Mutating a minibinder against a thioredoxin family protein

Our target is a thioredoxin family protein from Actinomycetota, or possibly one domain of it: MNAQASPEPAAPAPTGARPPRLAGLEQPGLVFFFDPASGRCRRVEGFLAQVLQRRRNHRTFKLYRVDRDARPELAQRFGIEAVPALAVLEGKQVRARLEEPRGCQDIERFLAPWLH

Our starting minibinder is: GVEDLSEEEQREFFDSPEDHGPLDELQFEYMVLRFMIAELPRSRAARRERRRLRRRLRRVTRRLRRLVRRLLREWRAARQ

Modelled complex:
Amino acid sequence: MNAQASPEPAAPAPTGARPPRLAGLEQPGLVFFFDPASGRCRRVEGFLAQVLQRRRNHRTFKLYRVDRDARPELAQRFGIEAVPALAVLEGKQVRARLEEPRGCQDIERFLAPWLH
Amino acid sequence: GVEDLSEEEQREFFDSPEDHGPLDELQFEYMVLRFMIAELPRSRAARRERRRLRRRLRRVTRRLRRLVRRLLREWRAARQ
């Protein structure tokens, strides 16, 4: 059956790697919860951008921004009580969350399992 | 569809569209709904909510597929 010992595609994949079926949904999501009136949130967003620019990580995640007050039920479901906050969504799970990072080092340490 | 593209073409396709507005919103809602469904307990008490979330997920999935098909057509046309 598997003469090449290659992964068998469950769908008609053109290569051996699993292609995304819908808009790159296999990429981990990084969700940034914020308050638009908060300068602290703006600073942390800047720190996040710096971390992701390093070592070609600008495409490591699909980045989503969530206004905590516009989607309070979502922050609640993610277990986020304080903003700014980060959460990593991989597959069907929130893999990790970090509230109120202080700077690039906190963010880098938090994201280390996924960074190059 | 997208699965007909090579792996490199798929990366280029998903990297090149502006991911503002509708595509980003649908992608996020899709991911969130899958998370919410997975978090529900496997009990009869959660059956109605699970069904409600699954209906929303199907709607979002259809809209996302339609949008991706449109963007793919535009992307291919721009390459020719």

All structures and binding effects here are computed, and it would take experiments to confirm them.

Variant 1. We mutate the binder's Glu3 to Ile and Phe35 to His. Glu3, in a loop, has no lasting target contact, while Phe35, on helix 2, lies against target Arg77, Phe78, Leu89, Lys92, Gln93 and Val94. Predicted affinity falls, so the starting design remains our reference, the best so far. The variant cannot be placed reliably on the target. Histidine may be too polar for this patch, though neither mutation is tested alone.

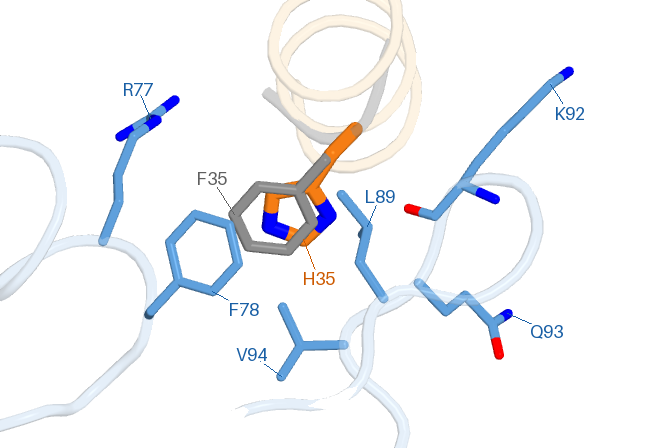
Phe35 to His, with the old side chain gray, the new one orange, and target residues including Arg77, Phe78 and Val94 blue. Throughout, dashed lines are the polar contacts of just the one model drawn; the text goes by what most predictions agree on, which may be fewer bonds.

Variant 2. Phe35 to Thr alters the same contact, and comes with Glu49 to Ser on helix 3, where the glutamate grazes target Arg77. The pair is computed to be unfavorable. Thr35 hydrogen-bonds to Arg77 and still meets target Lys92 and Gln93, but the binder moves and its Glu29 loses a salt bridge to target Arg71. The new bonding probably cannot replace the ring's hydrophobic coverage.

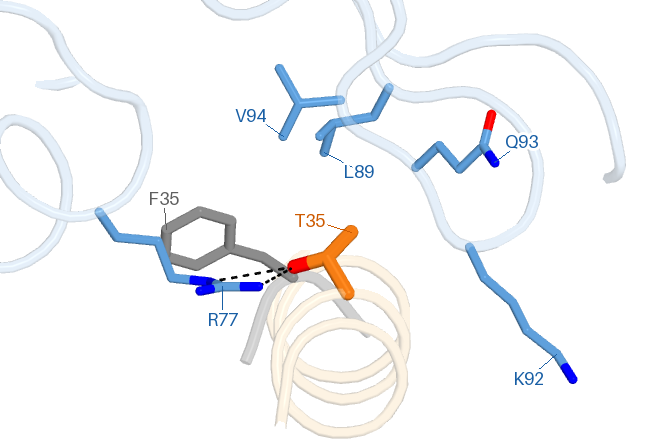
Phe35 to Thr near target Arg77, Lys92 and Gln93, with the old binder overlaid on the new pose.

Variant 3. We change Met36 to Asp and Thr61 to Ile. Met36, on helix 2, brushes target Leu74 and Arg77; Thr61, on helix 3, has no regular partner. Computed binding goes down. No dependable pose emerges, so we can only suspect that a charge beside the target's leucine is costly.

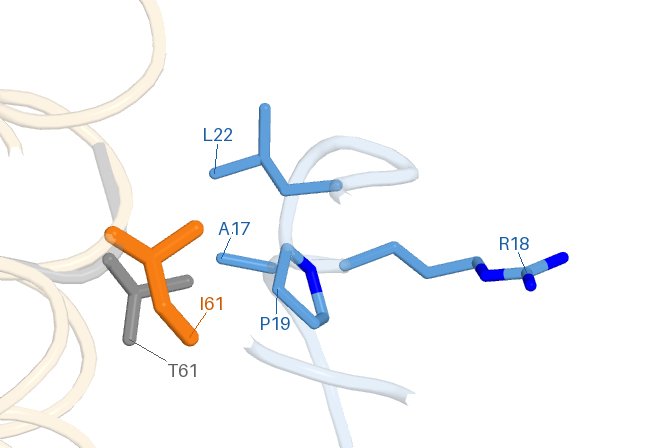
Thr61 to Ile, with target Ala17, Arg18, Pro19 and Leu22.

Variant 4. Next come Phe28 to Leu and Arg34 to Ile, both on helix 2. Phe28 nestles among target Val31, Tyr64, Val66 and Leu74, and Arg34 rests against the similarly charged target Lys92. Predicted affinity is essentially unchanged, and we keep the reference. In a shifted pose, Leu28 reaches only Tyr64, while Ile34 still touches Lys92. Relief of charge repulsion may offset the lost packing.

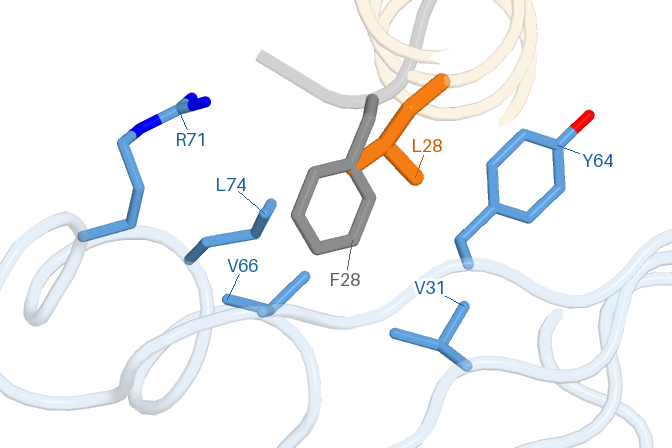
Phe28 to Leu, with target Val31, Tyr64, Val66 and Leu74.

Variant 5. We mutate Met36 to Phe, at the edge of target Leu74 and Arg77, and the unengaged Thr61 to Ile. This is predicted to stabilize the complex, and both mutations enter the reference. The binder repositions, with Phe36 settling against Leu74 and Arg77 and Ile61 just reaching target Pro19. Variant 3 also has Ile61, so phenylalanine suits position 36 better than aspartate, plausibly by covering nonpolar surface. Ile61's own contribution is unresolved.

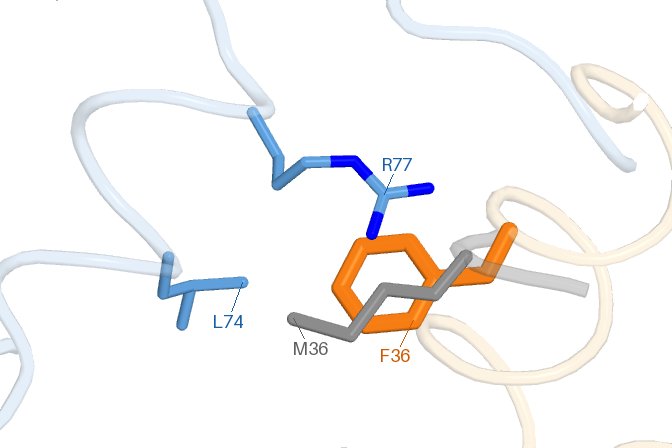
Met36 to Phe beside target Leu74 and Arg77.

Variant 6. On helix 2, we change Met31 to Arg and Ala38 to Gly. Met31 contacts target Tyr64 and Leu89, and Ala38 contacts target Lys92. Predicted affinity decreases sharply, and there is no trustworthy pose to explain why. Burying a charge can be costly and glycine can loosen a helix, but we cannot blame either mutation individually.

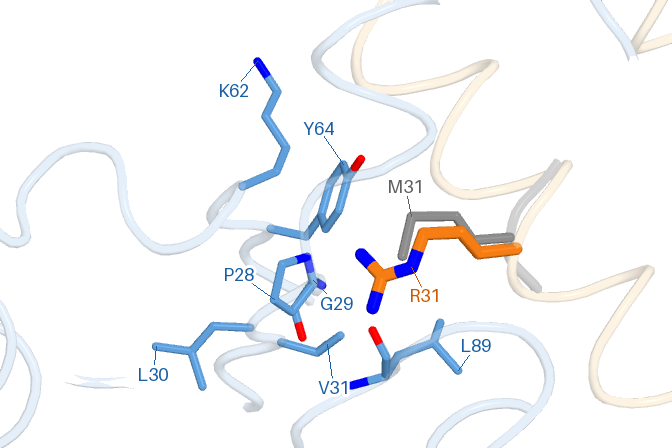
Met31 to Arg near target Tyr64 and Leu89, with the variant overlaid on the earlier pose.

Variant 7. Here we pair Phe14 to Glu with Met31 to Arg. Phe14, on helix 1, touches target Ala23, and Met31 lies against target Tyr64 and Leu89. Predicted affinity rises sharply, making this the reference. The pose adjusts, and Glu14 has no persistent contact. Arg31 keeps methionine's partners, adds target Leu25, and hydrogen-bonds to Tyr64 and the target backbone at Gly24, Leu25, Gln27 and Leu89. Arginine seems well suited, with a stem that packs and a tip that donates hydrogen bonds. Yet variant 6 has it too, so its value apparently depends on the accompanying residues.

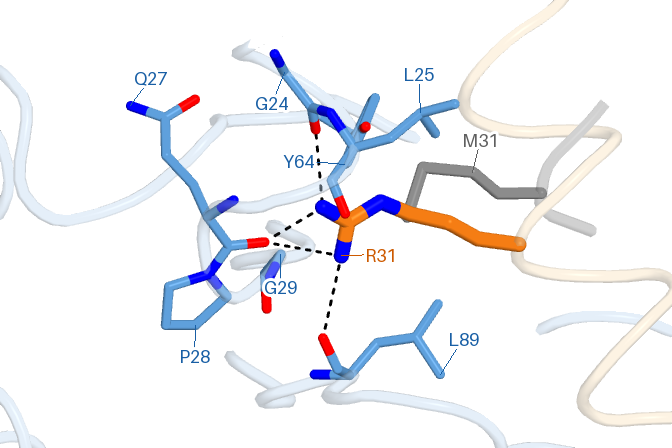
Met31 to Arg among target Gly24, Leu25, Gln27, Tyr64 and Leu89.

Variant 8. We change Glu14 to Phe, Phe28 to Leu and Arg31 to Gly. Glu14 is unengaged, Phe28 occupies its hydrophobic patch, and Arg31 holds the network we just saw. The combination is computed to be strongly unfavorable, and its placement is uncertain. Glycine has no side chain to maintain that network, a likely cost, although the other mutations may contribute.

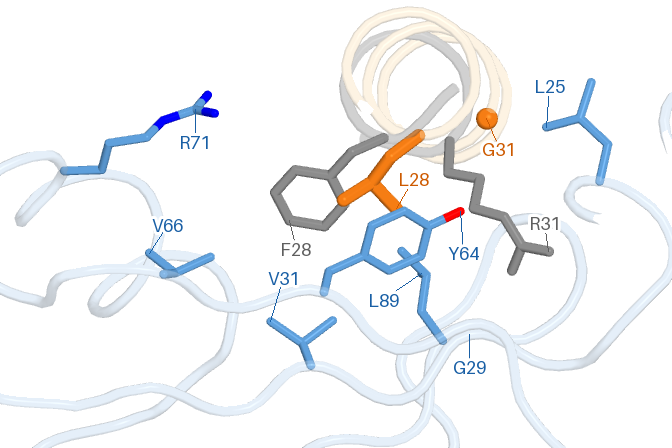
Arg31 to Gly and Phe28 to Leu near target Leu25, Val31 and Tyr64, overlaid on the earlier pose.

Variant 9. We mutate Pro17 to Ile, Asp24 to Thr and Ala38 to Gly. Pro17, on helix 1, has no stable contact; Asp24, on helix 2, forms a salt bridge with target Lys62; Ala38 touches target Lys92. Computed binding goes up, and all three join the reference. Thr24 hydrogen-bonds to Lys62 and packs against it and target Tyr64, while binder Glu18 gains a salt bridge and a backbone hydrogen bond with that lysine. Ile17 skims target Leu22, and Gly38 loses contact. The reorganization around Lys62 may explain the gain, but no mutation is isolated.

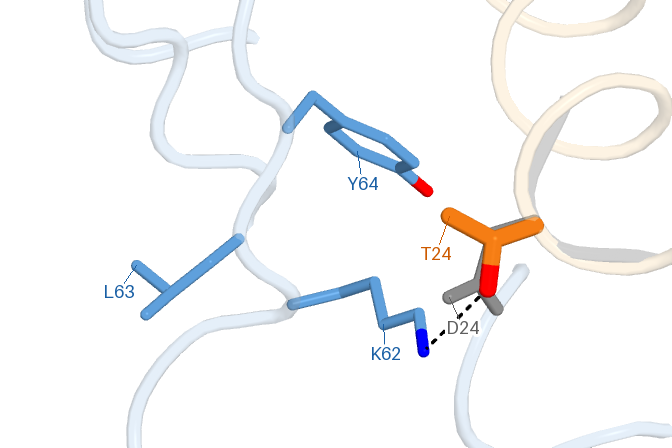
Asp24 to Thr beside target Lys62, Leu63 and Tyr64.

Variant 10. Now we take Thr24 to Asp, Arg31 to Ile and Phe36 to Ala. On the target, Thr24 engages Lys62 and Tyr64, Arg31 the backbone, Tyr64 and Leu89, and Phe36 both Leu74 and Arg77. Predicted affinity falls steeply. Asp24 pairs with Lys62 again, but binder Glu18 lets go of it. Ile31 merely touches Tyr64, and Ala36 hardly reaches Arg77. Losses of hydrogen bonding and packing probably add up.

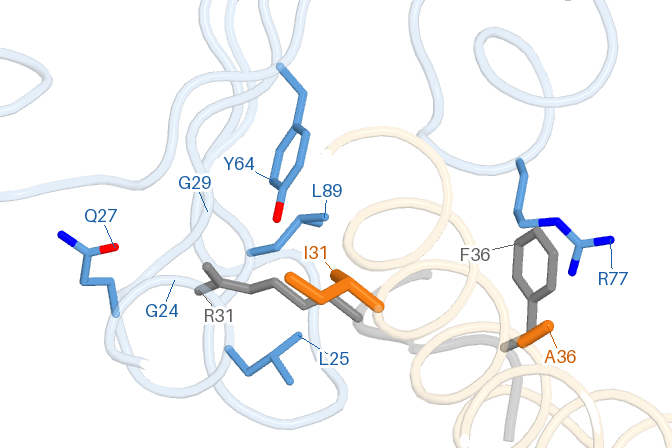
Arg31 to Ile and Phe36 to Ala, with target Tyr64, Arg77 and Leu89.

Variant 11. We combine Phe28 to Leu with Arg31 to Lys. Both original residues contact target Tyr64, the ring within its hydrophobic patch and the arginine within its hydrogen-bond network. This is predicted to destabilize the complex greatly. The binder shifts, and neither new residue keeps a steady contact. Since Leu28 is tolerated in variant 4, a reasonable inference is that lysine's charge cannot substitute for arginine's branched hydrogen-bonding tip.

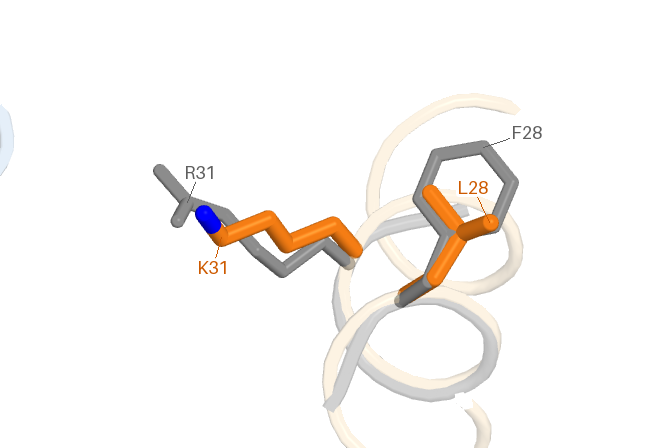
Arg31 to Lys and Phe28 to Leu, with the old binder overlaid on the new pose and no target residue near enough to draw.

Variant 12. The mutations are Glu14 to Phe, Gln27 to Lys and Arg31 to Ile. In the current reference, Glu14 touches target Leu22 and Ala23 and hydrogen-bonds to the latter's backbone. Gln27, on helix 2, meets target Gly24 and Leu25, and Arg31 holds its network. Predicted affinity decreases. Phe14 and Ile31 preserve the packing but not the hydrogen bonds. Lys27 bonds to the target's Ala23 backbone, apparently without making up the difference.

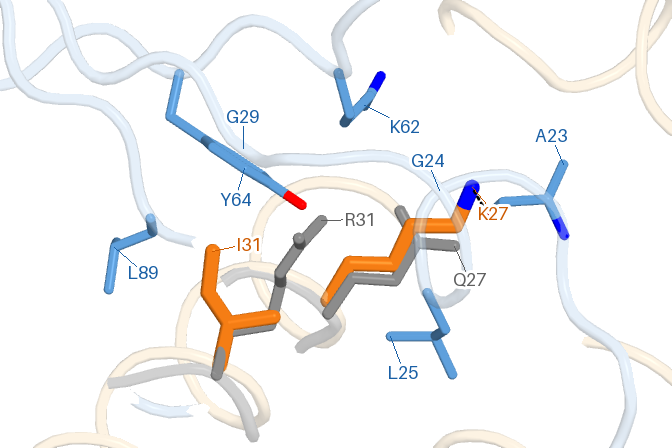
Arg31 to Ile and Gln27 to Lys, with target Ala23, Leu25, Tyr64 and Leu89.

Variant 13. We mutate Phe28 to Trp, in the patch around target Val31 and Tyr64, and Arg34 to Ser, beside target Lys92. Computed binding goes down markedly, with no reliable bound arrangement. The larger ring may be hard to accommodate, but we have no contacts to confirm that.

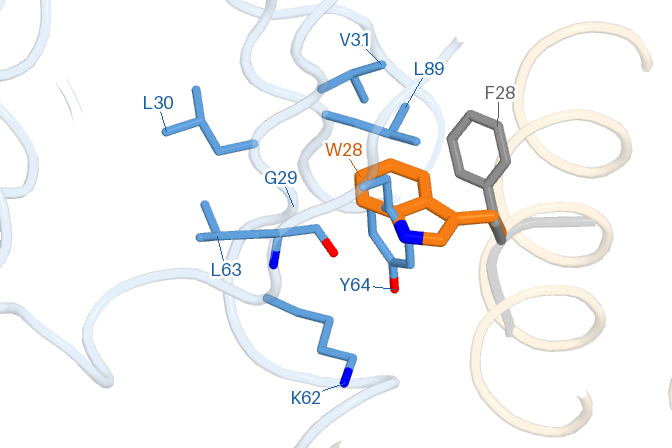
Phe28 to Trp near target Val31 and Tyr64, overlaid on the earlier pose.

Variant 14. On helix 2, we change Phe35 to Asp and Glu39 to Trp. Phe35 covers the surface around target Phe78 and Val94, and Glu39 forms a salt bridge with target Arg77. The result is computed to be highly unfavorable. In an altered pose, Asp35 pairs with target Arg95, Trp39 finds no lasting partner, and binder Asp15 and Glu18 lose their salt bridges. Removing both the ring and the charge pair probably unseats the helix.

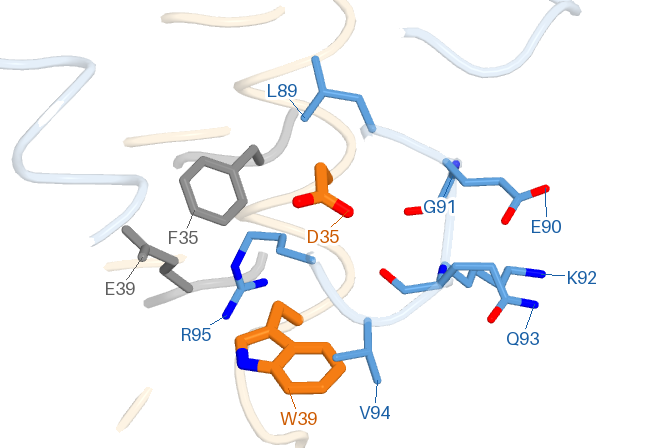
Phe35 to Asp and Glu39 to Trp, with target Lys92, Val94 and Arg95.

Variant 15. We try Glu14 to Phe with Phe36 to Leu. Glu14 contacts target Leu22 and Ala23, while Phe36 spans target Leu74 and Arg77. Predicted affinity falls. Phe14 lies against target Arg21 and Leu22 without the glutamate's hydrogen bond, and Leu36 retains only Arg77. Either loss could matter, as could the broken salt bridge between binder Glu18 and target Lys62.

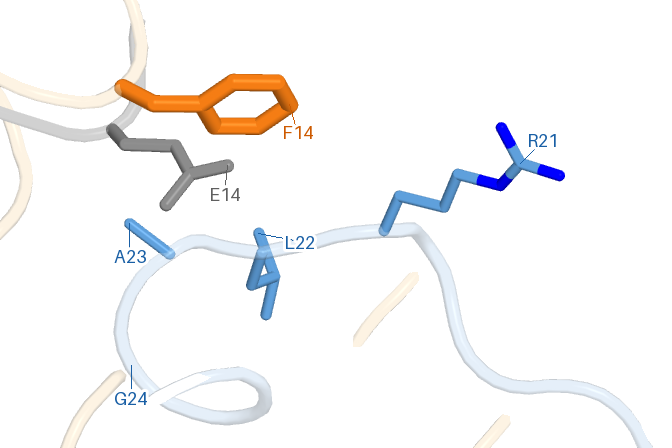
Glu14 to Phe beside target Arg21, Leu22, Ala23 and Gly24.

Variant 16. We change two neighbors, Phe28 to Tyr and Glu29 to Lys. Phe28 sits in its hydrophobic patch, and Glu29 pairs with target Arg71. There is a large decrease in predicted affinity, and the pose is unresolved. Chemistry suggests two possible costs: a hydroxyl in nonpolar surroundings, and a positive charge facing the target's arginine.

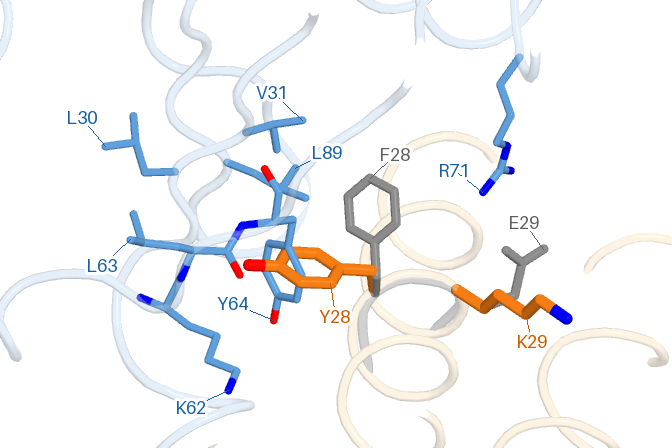
Phe28 to Tyr and Glu29 to Lys near target Val31, Tyr64 and Arg71, overlaid on the earlier pose.

Variant 17. We mutate Phe36 to Trp and Leu64 to Glu. Phe36 rests on target Leu74 and Arg77, and Leu64, on helix 3, on target Pro20. The pair is predicted to destabilize the complex substantially. Trp36 keeps the same partners, but the binder shifts, Glu64 moves to target Leu22, and binder Gln10 and Glu14 lose their bonds to the target backbone. Adding charge at a nonpolar contact may disturb this loop region, though the bulkier ring could also be responsible.

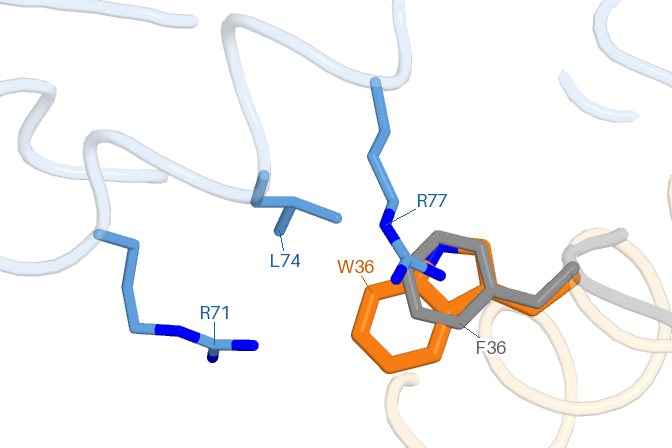
Phe36 to Trp, with target Arg71, Leu74 and Arg77.

Variant 18. We change Glu18 to Gln, Phe28 to Trp and Ile61 to Leu. Glu18, on helix 1, pairs with target Lys62, Phe28 fills its patch, and Ile61 now contacts target Ala17 and Arg18. Computed binding goes down a long way. Gln18 keeps the backbone hydrogen bond but loses the salt bridge, and Leu61 disengages. Trp28 additionally reaches target Phe78, yet the pose changes and binder Gln10 and Glu14 lose their hydrogen bonds. Extra local packing may come at the expense of the wider fit.

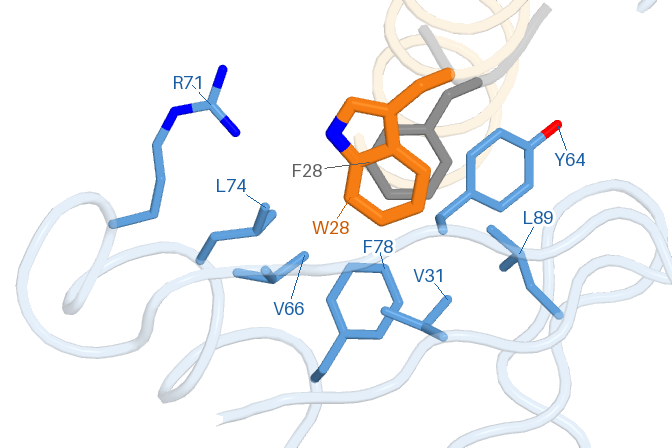
Phe28 to Trp among target Val31, Tyr64, Val66, Leu74 and Phe78.

The best design overall is variant 9, with predicted affinity far above the start and a confidently modelled interface. It carries Phe14 to Glu, Pro17 to Ile, Asp24 to Thr, Met31 to Arg, Met36 to Phe, Ala38 to Gly and Thr61 to Ile.

Its sequence is: GVEDLSEEEQREFEDSIEDHGPLTELQFEYRVLRFFIGELPRSRAARRERRRLRRRLRRVIRRLRRLVRRLLREWRAARQ

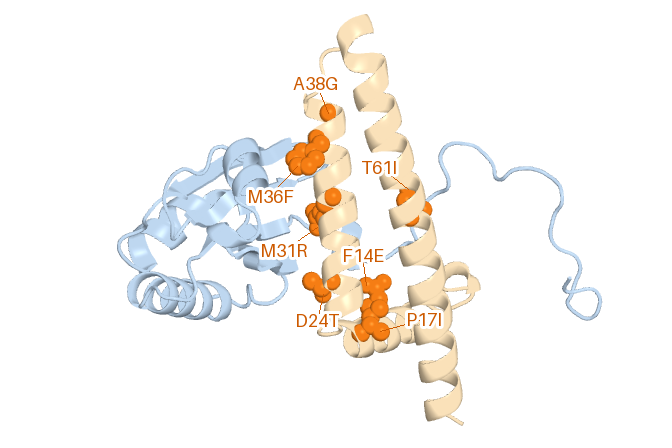
The whole final complex, with the target pale blue, the binder pale orange, and side chains that differ from the start as orange spheres.

So what does this target want? The predictions favor an interface carried by binder helix 2, with phenylalanine at 28 against target Val31, Tyr64, Val66 and Leu74, at 35 around target Phe78 and Val94, and at 36 against target Leu74 and Arg77. They favor arginine at binder position 31, hydrogen-bonding to the target backbone and Tyr64, in combination with glutamate at binder position 14.

Around that core, the favored binder has acidic side chains at 15, 18, 29 and 39, facing target Arg59, Lys62, Arg71 and Arg77 respectively. Its Thr24 both packs and hydrogen-bonds, and its nonpolar Ile61, Leu64 and Val68 meet the target loop from Ala17 to Pro20.

Because the mutations come in groups, the cautions are inferences. The predictions argue against polar replacements for binder Phe35, smaller or acidic residues at 36, larger rings at 28 or 36, charge reversal at 29, and giving up Arg31, even for lysine.